The target is asparagine synthase (glutamine-hydrolyzing) from Candidatus Egerieicola pullicola.

Target sequence, possibly a single domain: MRQKRPIPAKTADKKKLGFPVPVRAWLRDEQYAGVVRKAFNTPAAEQFFRTKELNAMLDQHISGKRDNWRQIWCIFMFLVWYDEYFVKR

Starting nanobody, numbered sequentially along the chain: QVQLQESGGGLVQAGGSLRLSCAASGSIANMNFLGWYRQAPGKQRELVAVIARRFASYADSVKGRFTISRDNAKNTVYLQMDSLRPEDTAVYYCNAIDKVNLNKEYWGQGTQVTVSS

The two are predicted to dock like this:
């Protein structure tokens, strides 16, 4: 006979992404997403990724169809870093 | 604890130009996004331009007329505003989003831009 069930977690630890992350929201804003889109459509982006898939990932996030913020941010930060160090001005 | 201070606003005739400056008390190299917002009386604040390193994006209403730029050595963000129109009249705010703490957003106090017809 069970007298007591485990207390369910209501904290952010129950969902490691439960806290709002400003990046998630910024990436749905047209202008912030526009910065990311420019980075996703460079020769560097084409070198490392299929840019059609990058743009689809971003579009799905902007529309709210999927929450792709982690993947978008990771790729964006790599491309910004690559541009800083390896792309001629 | 970054402080942002805008300058360069003023009164200008339609078709004219202004350059806004935003001086930062901390290094802007530590910011993921730097941007300019504007708010006209009775309207919601809107994002005008944003830049991350060398990648910039603009609101449709200002594309081709406004240019955002940054000078890390002077720790300053600029907004070059050309072909100004009366509808560009607003208080312009500088904004920065921290690189390390993604929850931290910094704002300037604003500078008035008035475009007369």
């Amino acid at each position: 006979m069970r007298q007591k069930r485990p207390i369910p977690a209501k904290t952010a630890d129950k969902k490691k992404l439960g806290f709002p992350v400003p990046v998630r929201a910024w990436l749905r804003d047209e202008q912030y997403a526009g910065v990311v889109r420019k980075a996703f459509n460079t020769p560097a982006a084409e070198q490392f990724f299929r840019t059609k898939e990058l743009n689809a990932m971003l579009d799905q996030h902007i529309s709210g169809k999927r929450d792709n913020w982690r993947q978008i941010w990771c790729i964006f930060m790599f491309l910004v870093w690559y541009d800083e160090y390896f792309v001629k001005r | 604890q970054v402080q942002l201070q805008e300058s360069g606003g003023g009164l200008v005739q339609a078709g004219g130009s202004l350059r806004l400056s935003c001086a930062a008390s901390g290094s802007i190299a530590n910011m993921n996004f730097l941007g300019w917002y504007r708010q006209a009386p009775g309207k919601q604040r809107e994002l005008v331009a944003v830049i991350a390193r060398r990648f910039a994006s603009y609101a449709d209403s200002v594309k081709g007329r406004f240019t955002i730029s940054r000078d890390n050595a002077k720790n300053t963000v600029y907004l070059q505003m050309d072909s100004l129109r009366p509808e560009d009249t607003a208080v312009y705010y500088c904004n920065a989003i921290d690189k390390v703490n993604l929850n931290k957003e910094y704002w300037g106090q604003g500078t008035q831009v008035t475009v007369s017809s």

All structures and binding effects described here are computed, not measured.

## Mutant 1: E105H

E105H, in CDR3, gives a large predicted gain over the starting design. The glutamate only grazes target W26, and the histidine lies just as lightly against target V21, W26 and Y32. The clearer change is nearby: the backbone of binder L102 gains a hydrogen bond to target W26, and binder N103 gains one to the backbone of target V23. Removing a charge beside this nonpolar patch may help the loop settle. E105H is carried forward.

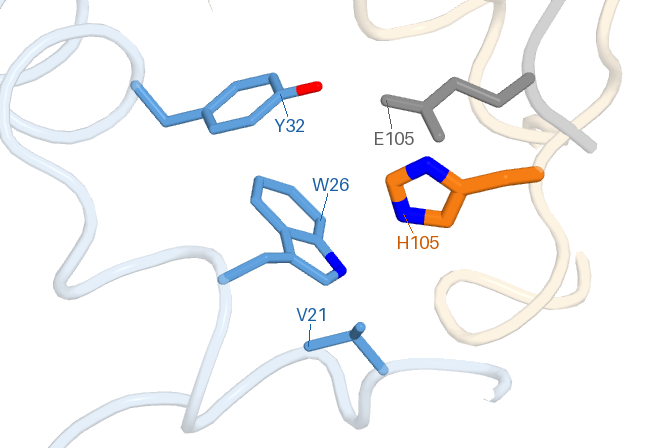
E105H, with the old side chain in gray, the new one in orange and target V21, W26 and Y32 in blue. Throughout, dashed lines are the polar contacts of just the one model drawn; some don't hold up in repeat predictions, and the text doesn't count them.

## Mutant 2: Y58F

With Y58F in CDR2, computed binding stays about level with the best design so far. Either ring makes only glancing contact with target Q31, so the tyrosine hydroxyl appears to contribute little. The mutation is not kept.

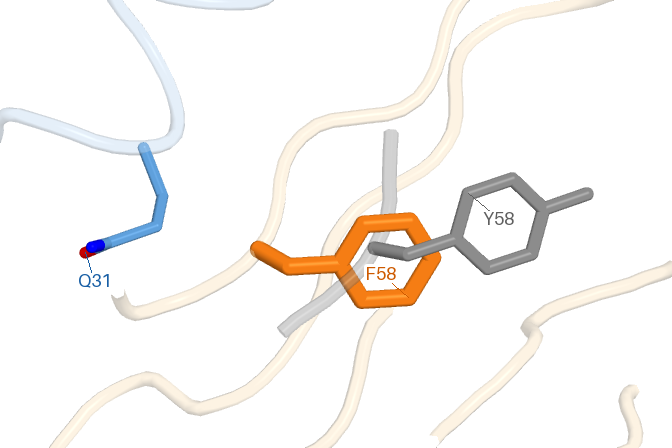
Y58F beside target Q31.

## Mutant 3: Y58K

Y58K puts a positive charge at the same position and makes no appreciable predicted difference. Lysine also just brushes target Q31. Elsewhere, binder H105 gains packing against target P20, binder R54 moves away from target R89, and binder S57 loses its hydrogen bond to the target Q31 backbone. Position 58 seems tolerant because it is peripheral, and it stays tyrosine.

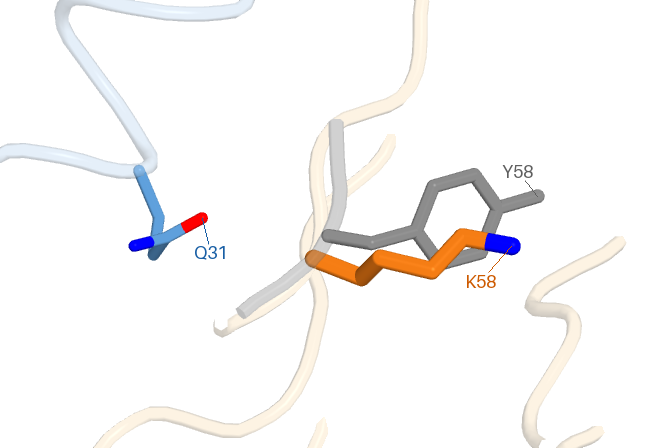
Y58K next to target Q31.

## Mutant 4: F33L

The CDR1 mutant F33L is a poorer predicted binder than the best design so far. Phenylalanine nestles among target W26, Y32, V35, W73 and F76, whereas leucine retains only W73. Among other shifts, binder N95 loses a hydrogen bond to target Y32. Leucine is hydrophobic too, but probably lacks the reach and flat face to fill this largely aromatic pocket. The binder keeps F33.

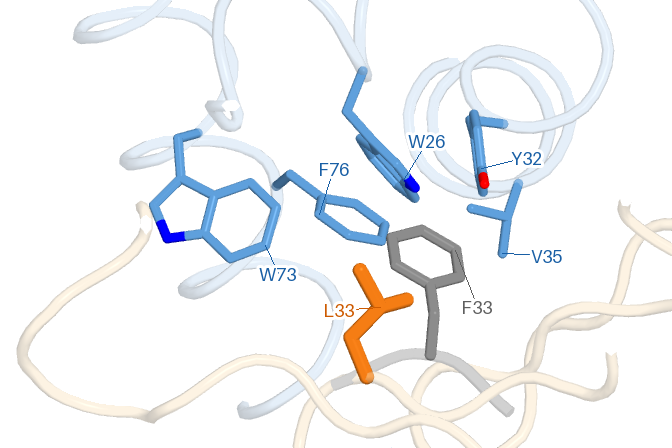
F33L among target W26, Y32, V35, W73 and F76.

## Mutant 5: N103W

Computed binding goes down sharply with N103W in CDR3. Tryptophan rests against target P22 but gives up the asparagine's hydrogen bond to the target V23 backbone. The bonds from binder N95 to target Y32 and from binder L102 to target W26 also disappear. The bulky ring seems to unsettle the loop's polar anchoring, and the mutation is dropped.

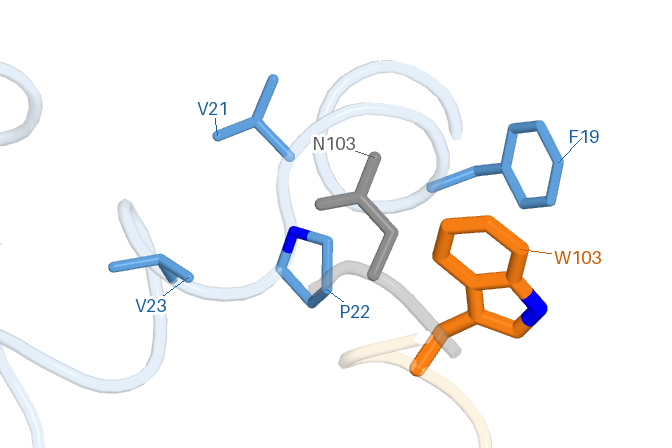
N103W alongside target F19, V21, P22 and V23.

## Mutant 6: L102R

L102R, also in CDR3, is predicted to bind far more weakly. Leucine sits against target V23 and W73 while its backbone bonds to target W26. Arginine finds no stable contact, and the binder shifts on the target. Binder K104 now reaches target G18, but binder I97 leaves target W26 and binder N103 loses its bond to target V23. A long, charged side chain probably fits poorly on this hydrophobic surface, and leucine stays.

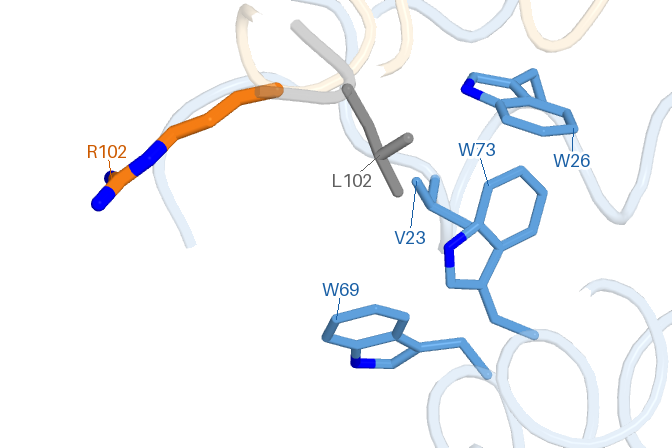
L102R with target V23, W26, W69 and W73.

## Mutant 7: F55Y

F55Y, in CDR2, outperforms the best design so far in silico. Both rings lie against target K38, A39 and T42, but tyrosine picks up target V35 and lets go of V80 and D83. Binder R54 also loses its hydrogen bond to the target D83 backbone. The hydroxyl forms no evident bond to the target, so the contacts do not clearly explain the gain. F55Y is carried forward with E105H.

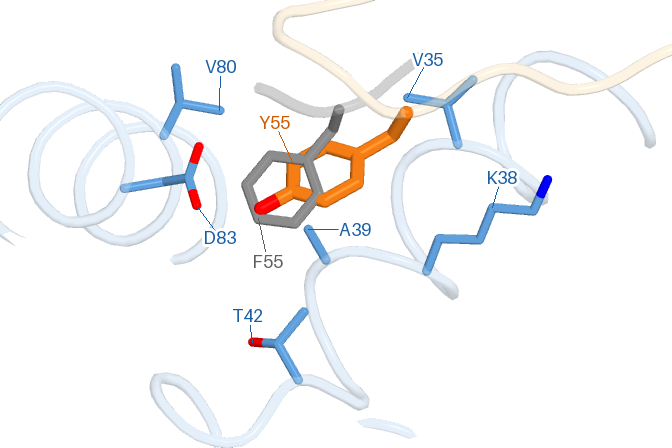
F55Y amid target V35, K38, A39, T42, V80 and D83.

## Mutant 8: F33N

F33N brings a large predicted loss. The mutant cannot be placed reliably on the target, so its contacts are unknown. A small, polar amide presumably cannot replace the ring's packing against target W26, Y32, V35, W73 and F76. Phenylalanine is retained.

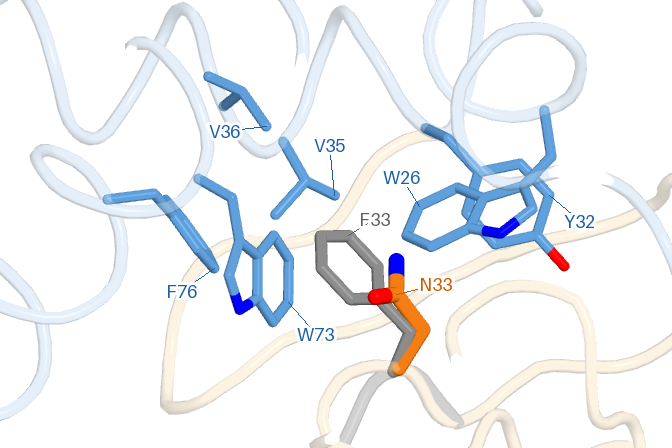
F33N, overlaid on the earlier design's pose, with target W26, Y32, V35, V36, W73 and F76.

## Mutant 9: A56L

The CDR2 mutant A56L underperforms badly in silico. Both residues bond to target K38 through their backbone, so the larger side chain adds no contact, while binder A52 loses its packing against target F76. The extra bulk may displace the loop, though this modest change hardly accounts for so large an effect. Alanine stays.

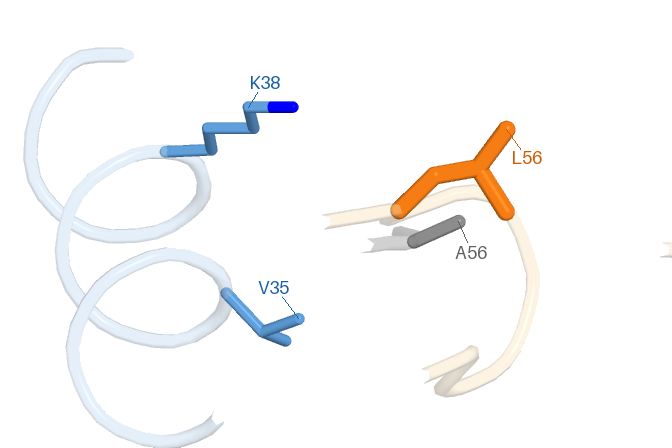
A56L near target V35 and K38.

## Mutant 10: N103S

N103S is predicted to bind more weakly than the best design so far. Here the asparagine has a backbone-to-backbone hydrogen bond with target V21 as well as its bond to the target V23 backbone. Serine loses both and merely skims target V21 and P22. With tryptophan also disfavored, the site seems to need asparagine's particular length and amide group, and the binder keeps N103.

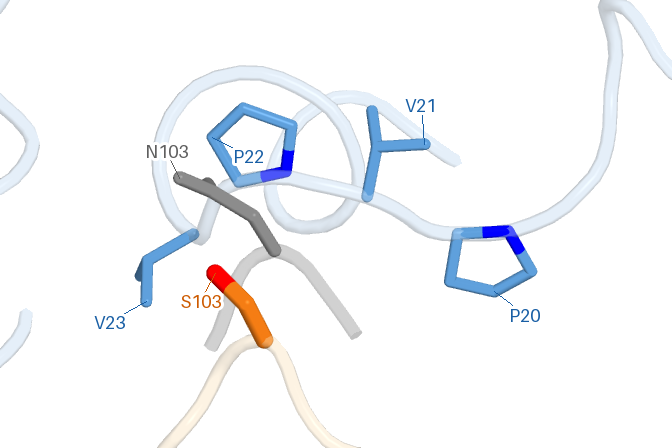
N103S beside target P20, V21, P22 and V23.

## Mutant 11: Y55R

Y55R makes a much poorer predicted binder. Tyrosine covers target V35, K38, A39 and T42, while the arginine mutant has no dependable modelled placement. Losing the ring and bringing a positive charge near target K38 are both plausible causes, but there are no new contacts to check them against. The mutation is discarded.

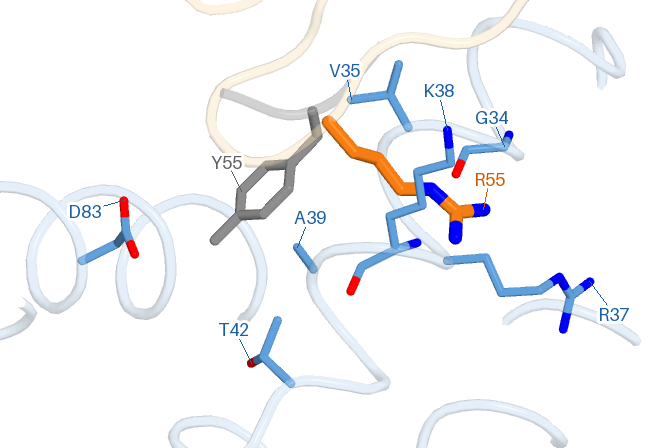
Y55R, superimposed on the earlier design's pose, with target G34, V35, R37, K38, A39, T42 and D83.

## Mutant 12: I97R

With I97R in CDR3, computed binding falls steeply. Arginine preserves the isoleucine's packing against target W26 and Y32 and even adds a hydrogen bond to Y32. However, binder N95 loses its own bond to that tyrosine, and binder A52 and Y55 part from target F76 and T42, respectively. Accommodating a long, charged residue appears to cost more across the interface than the new bond returns. Isoleucine remains.

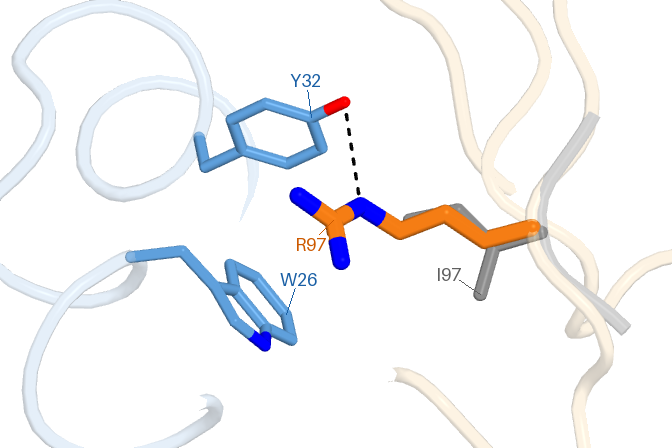
I97R against target W26 and Y32, with the old binder overlaid on the new pose.

## Mutant 13: I97L

I97L results in a large predicted loss. Leucine holds on to target W26 but not Y32. Binder N95 loses its bond to target Y32 and binder H105 its packing against target V21, although binder W107 gains contact with target G18. Since these side chains are isomers, shape is the likely issue: isoleucine's branch near the backbone may suit the space beside both rings. The mutation is not kept.

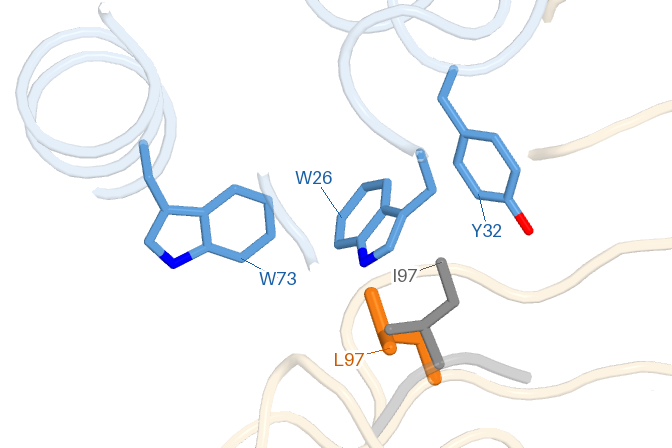
I97L with target W26, Y32 and W73.

## Mutant 14: R53H

R53H, in CDR2, is predicted to bind more tightly than the best design so far. Both residues lie against target V80, D83 and E84. Arginine forms a salt bridge with D83 and a hydrogen bond to its backbone, whereas histidine bonds to its side chain. Giving up a salt bridge is no obvious advantage, but the compact ring may fit with less loss of flexibility. R53H joins E105H and F55Y.

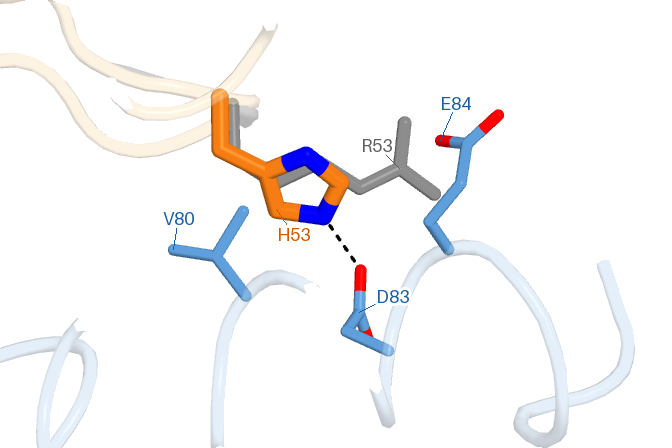
R53H facing target V80, D83 and E84.

## Mutant 15: F33Y

F33Y underperforms the updated design by a wide margin in silico. Tyrosine still meets target W26, V35 and W73 but loses Y32 and F76. Despite some new packing elsewhere, CDR1 loosens: binder N30 loses a hydrogen bond to target E84, and binder M31 leaves target V80. Together with the leucine and asparagine results, this suggests a pocket that needs a full ring and has no place for a hydroxyl. Phenylalanine stays.

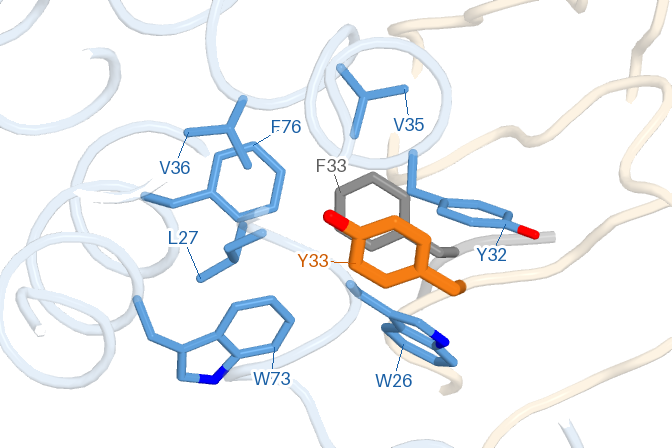
F33Y surrounded by target W26, L27, Y32, V35, V36, W73 and F76.

## Mutant 16: Y55F

Y55F restores the starting residue and leaves computed binding essentially unchanged. Phenylalanine keeps target K38, A39 and T42 but loses V35, while binder R54 gains packing against target D83. Tyrosine's earlier advantage does not show now that binder H53 is present, so it may depend on context. The ring probably matters more than the hydroxyl. The design retains Y55.

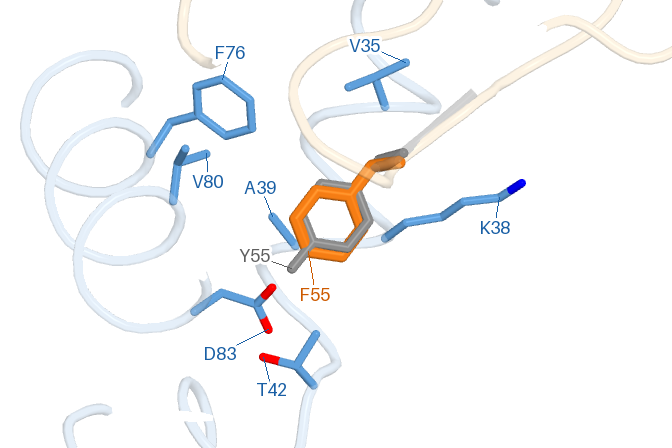
Y55F amid target V35, K38, A39, T42, F76, V80 and D83.

## Mutant 17: I97E

I97E is a far poorer predicted binder. Glutamate stays against target W26 but loses Y32. Binder N32 gains contact with target W73, yet binder N30, M31 and N95 lose their respective contacts with target E84, V80 and Y32. With both charges and leucine disfavored, the site appears to select for nonpolar character and exact shape together. Isoleucine is kept.

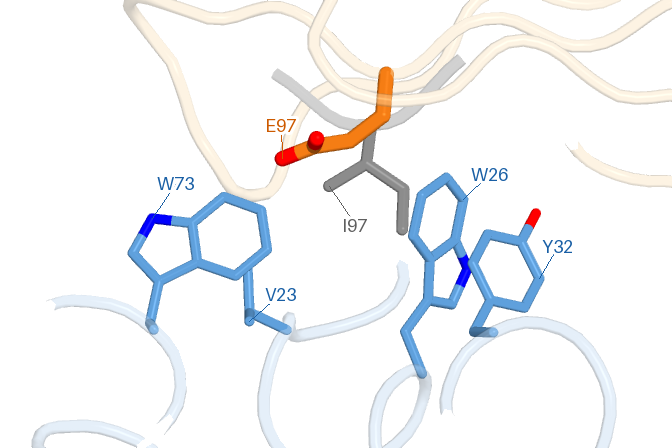
I97E near target V23, W26, Y32 and W73.

## Mutant 18: N95W

N95W, at the base of CDR3, sends computed binding far down. Tryptophan trades the asparagine's hydrogen bond to target Y32 for packing against it. Binder N32 and A52 gain contacts, but binder N30, M31 and V50 lose theirs with target E84, V80 and Q31, respectively. The large ring may nudge the other loops out of position. The mutation is set aside.

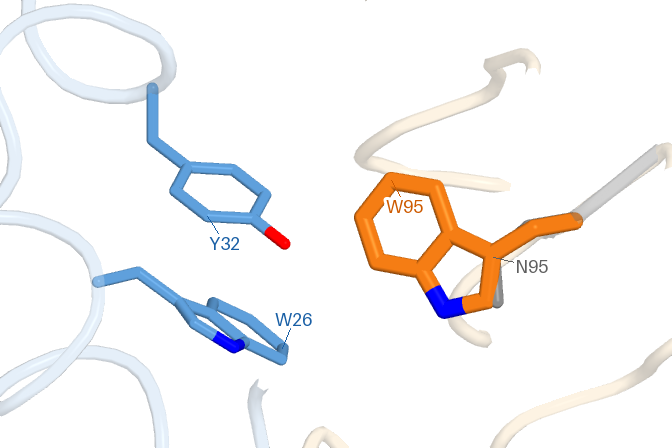
N95W beside target W26 and Y32, with the old binder superimposed on the new pose.

## The resulting design

The best design overall carries R53H, F55Y and E105H. It is a far better predicted binder than the starting nanobody, and its interface is modelled with confidence.

Final sequence: QVQLQESGGGLVQAGGSLRLSCAASGSIANMNFLGWYRQAPGKQRELVAVIAHRYASYADSVKGRFTISRDNAKNTVYLQMDSLRPEDTAVYYCNAIDKVNLNKHYWGQGTQVTVSS

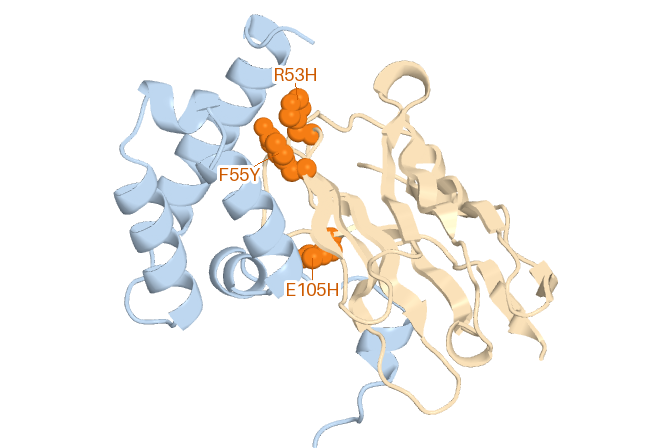
The final complex, with the target in pale blue, the binder in pale orange and the side chains from R53H, F55Y and E105H as orange spheres.

## What the target wants

The predictions favor closely fitted nonpolar side chains on the target's aromatic surface around W26, Y32, W73 and F76. In the binder, that means phenylalanine at 33, isoleucine at 97 and leucine at 102. Around this core they favor asparagine at 95 and 103, hydrogen bonding to target Y32 and the target V21 to V23 backbone, respectively. Histidine in place of glutamate at binder position 105 gives the largest predicted gain.

In CDR2, the predictions prefer histidine to arginine at 53, opposite target D83, along with an aromatic ring at 55 and a small residue at 56. Binder position 58 accepts both replacements tried.

The binder changes to avoid are charged residues at 97, arginine at 55 or 102, and added bulk at 56, 95 or 103. Even F33Y and I97L bring large predicted losses, so similar chemistry is no safe substitute for shape at the core.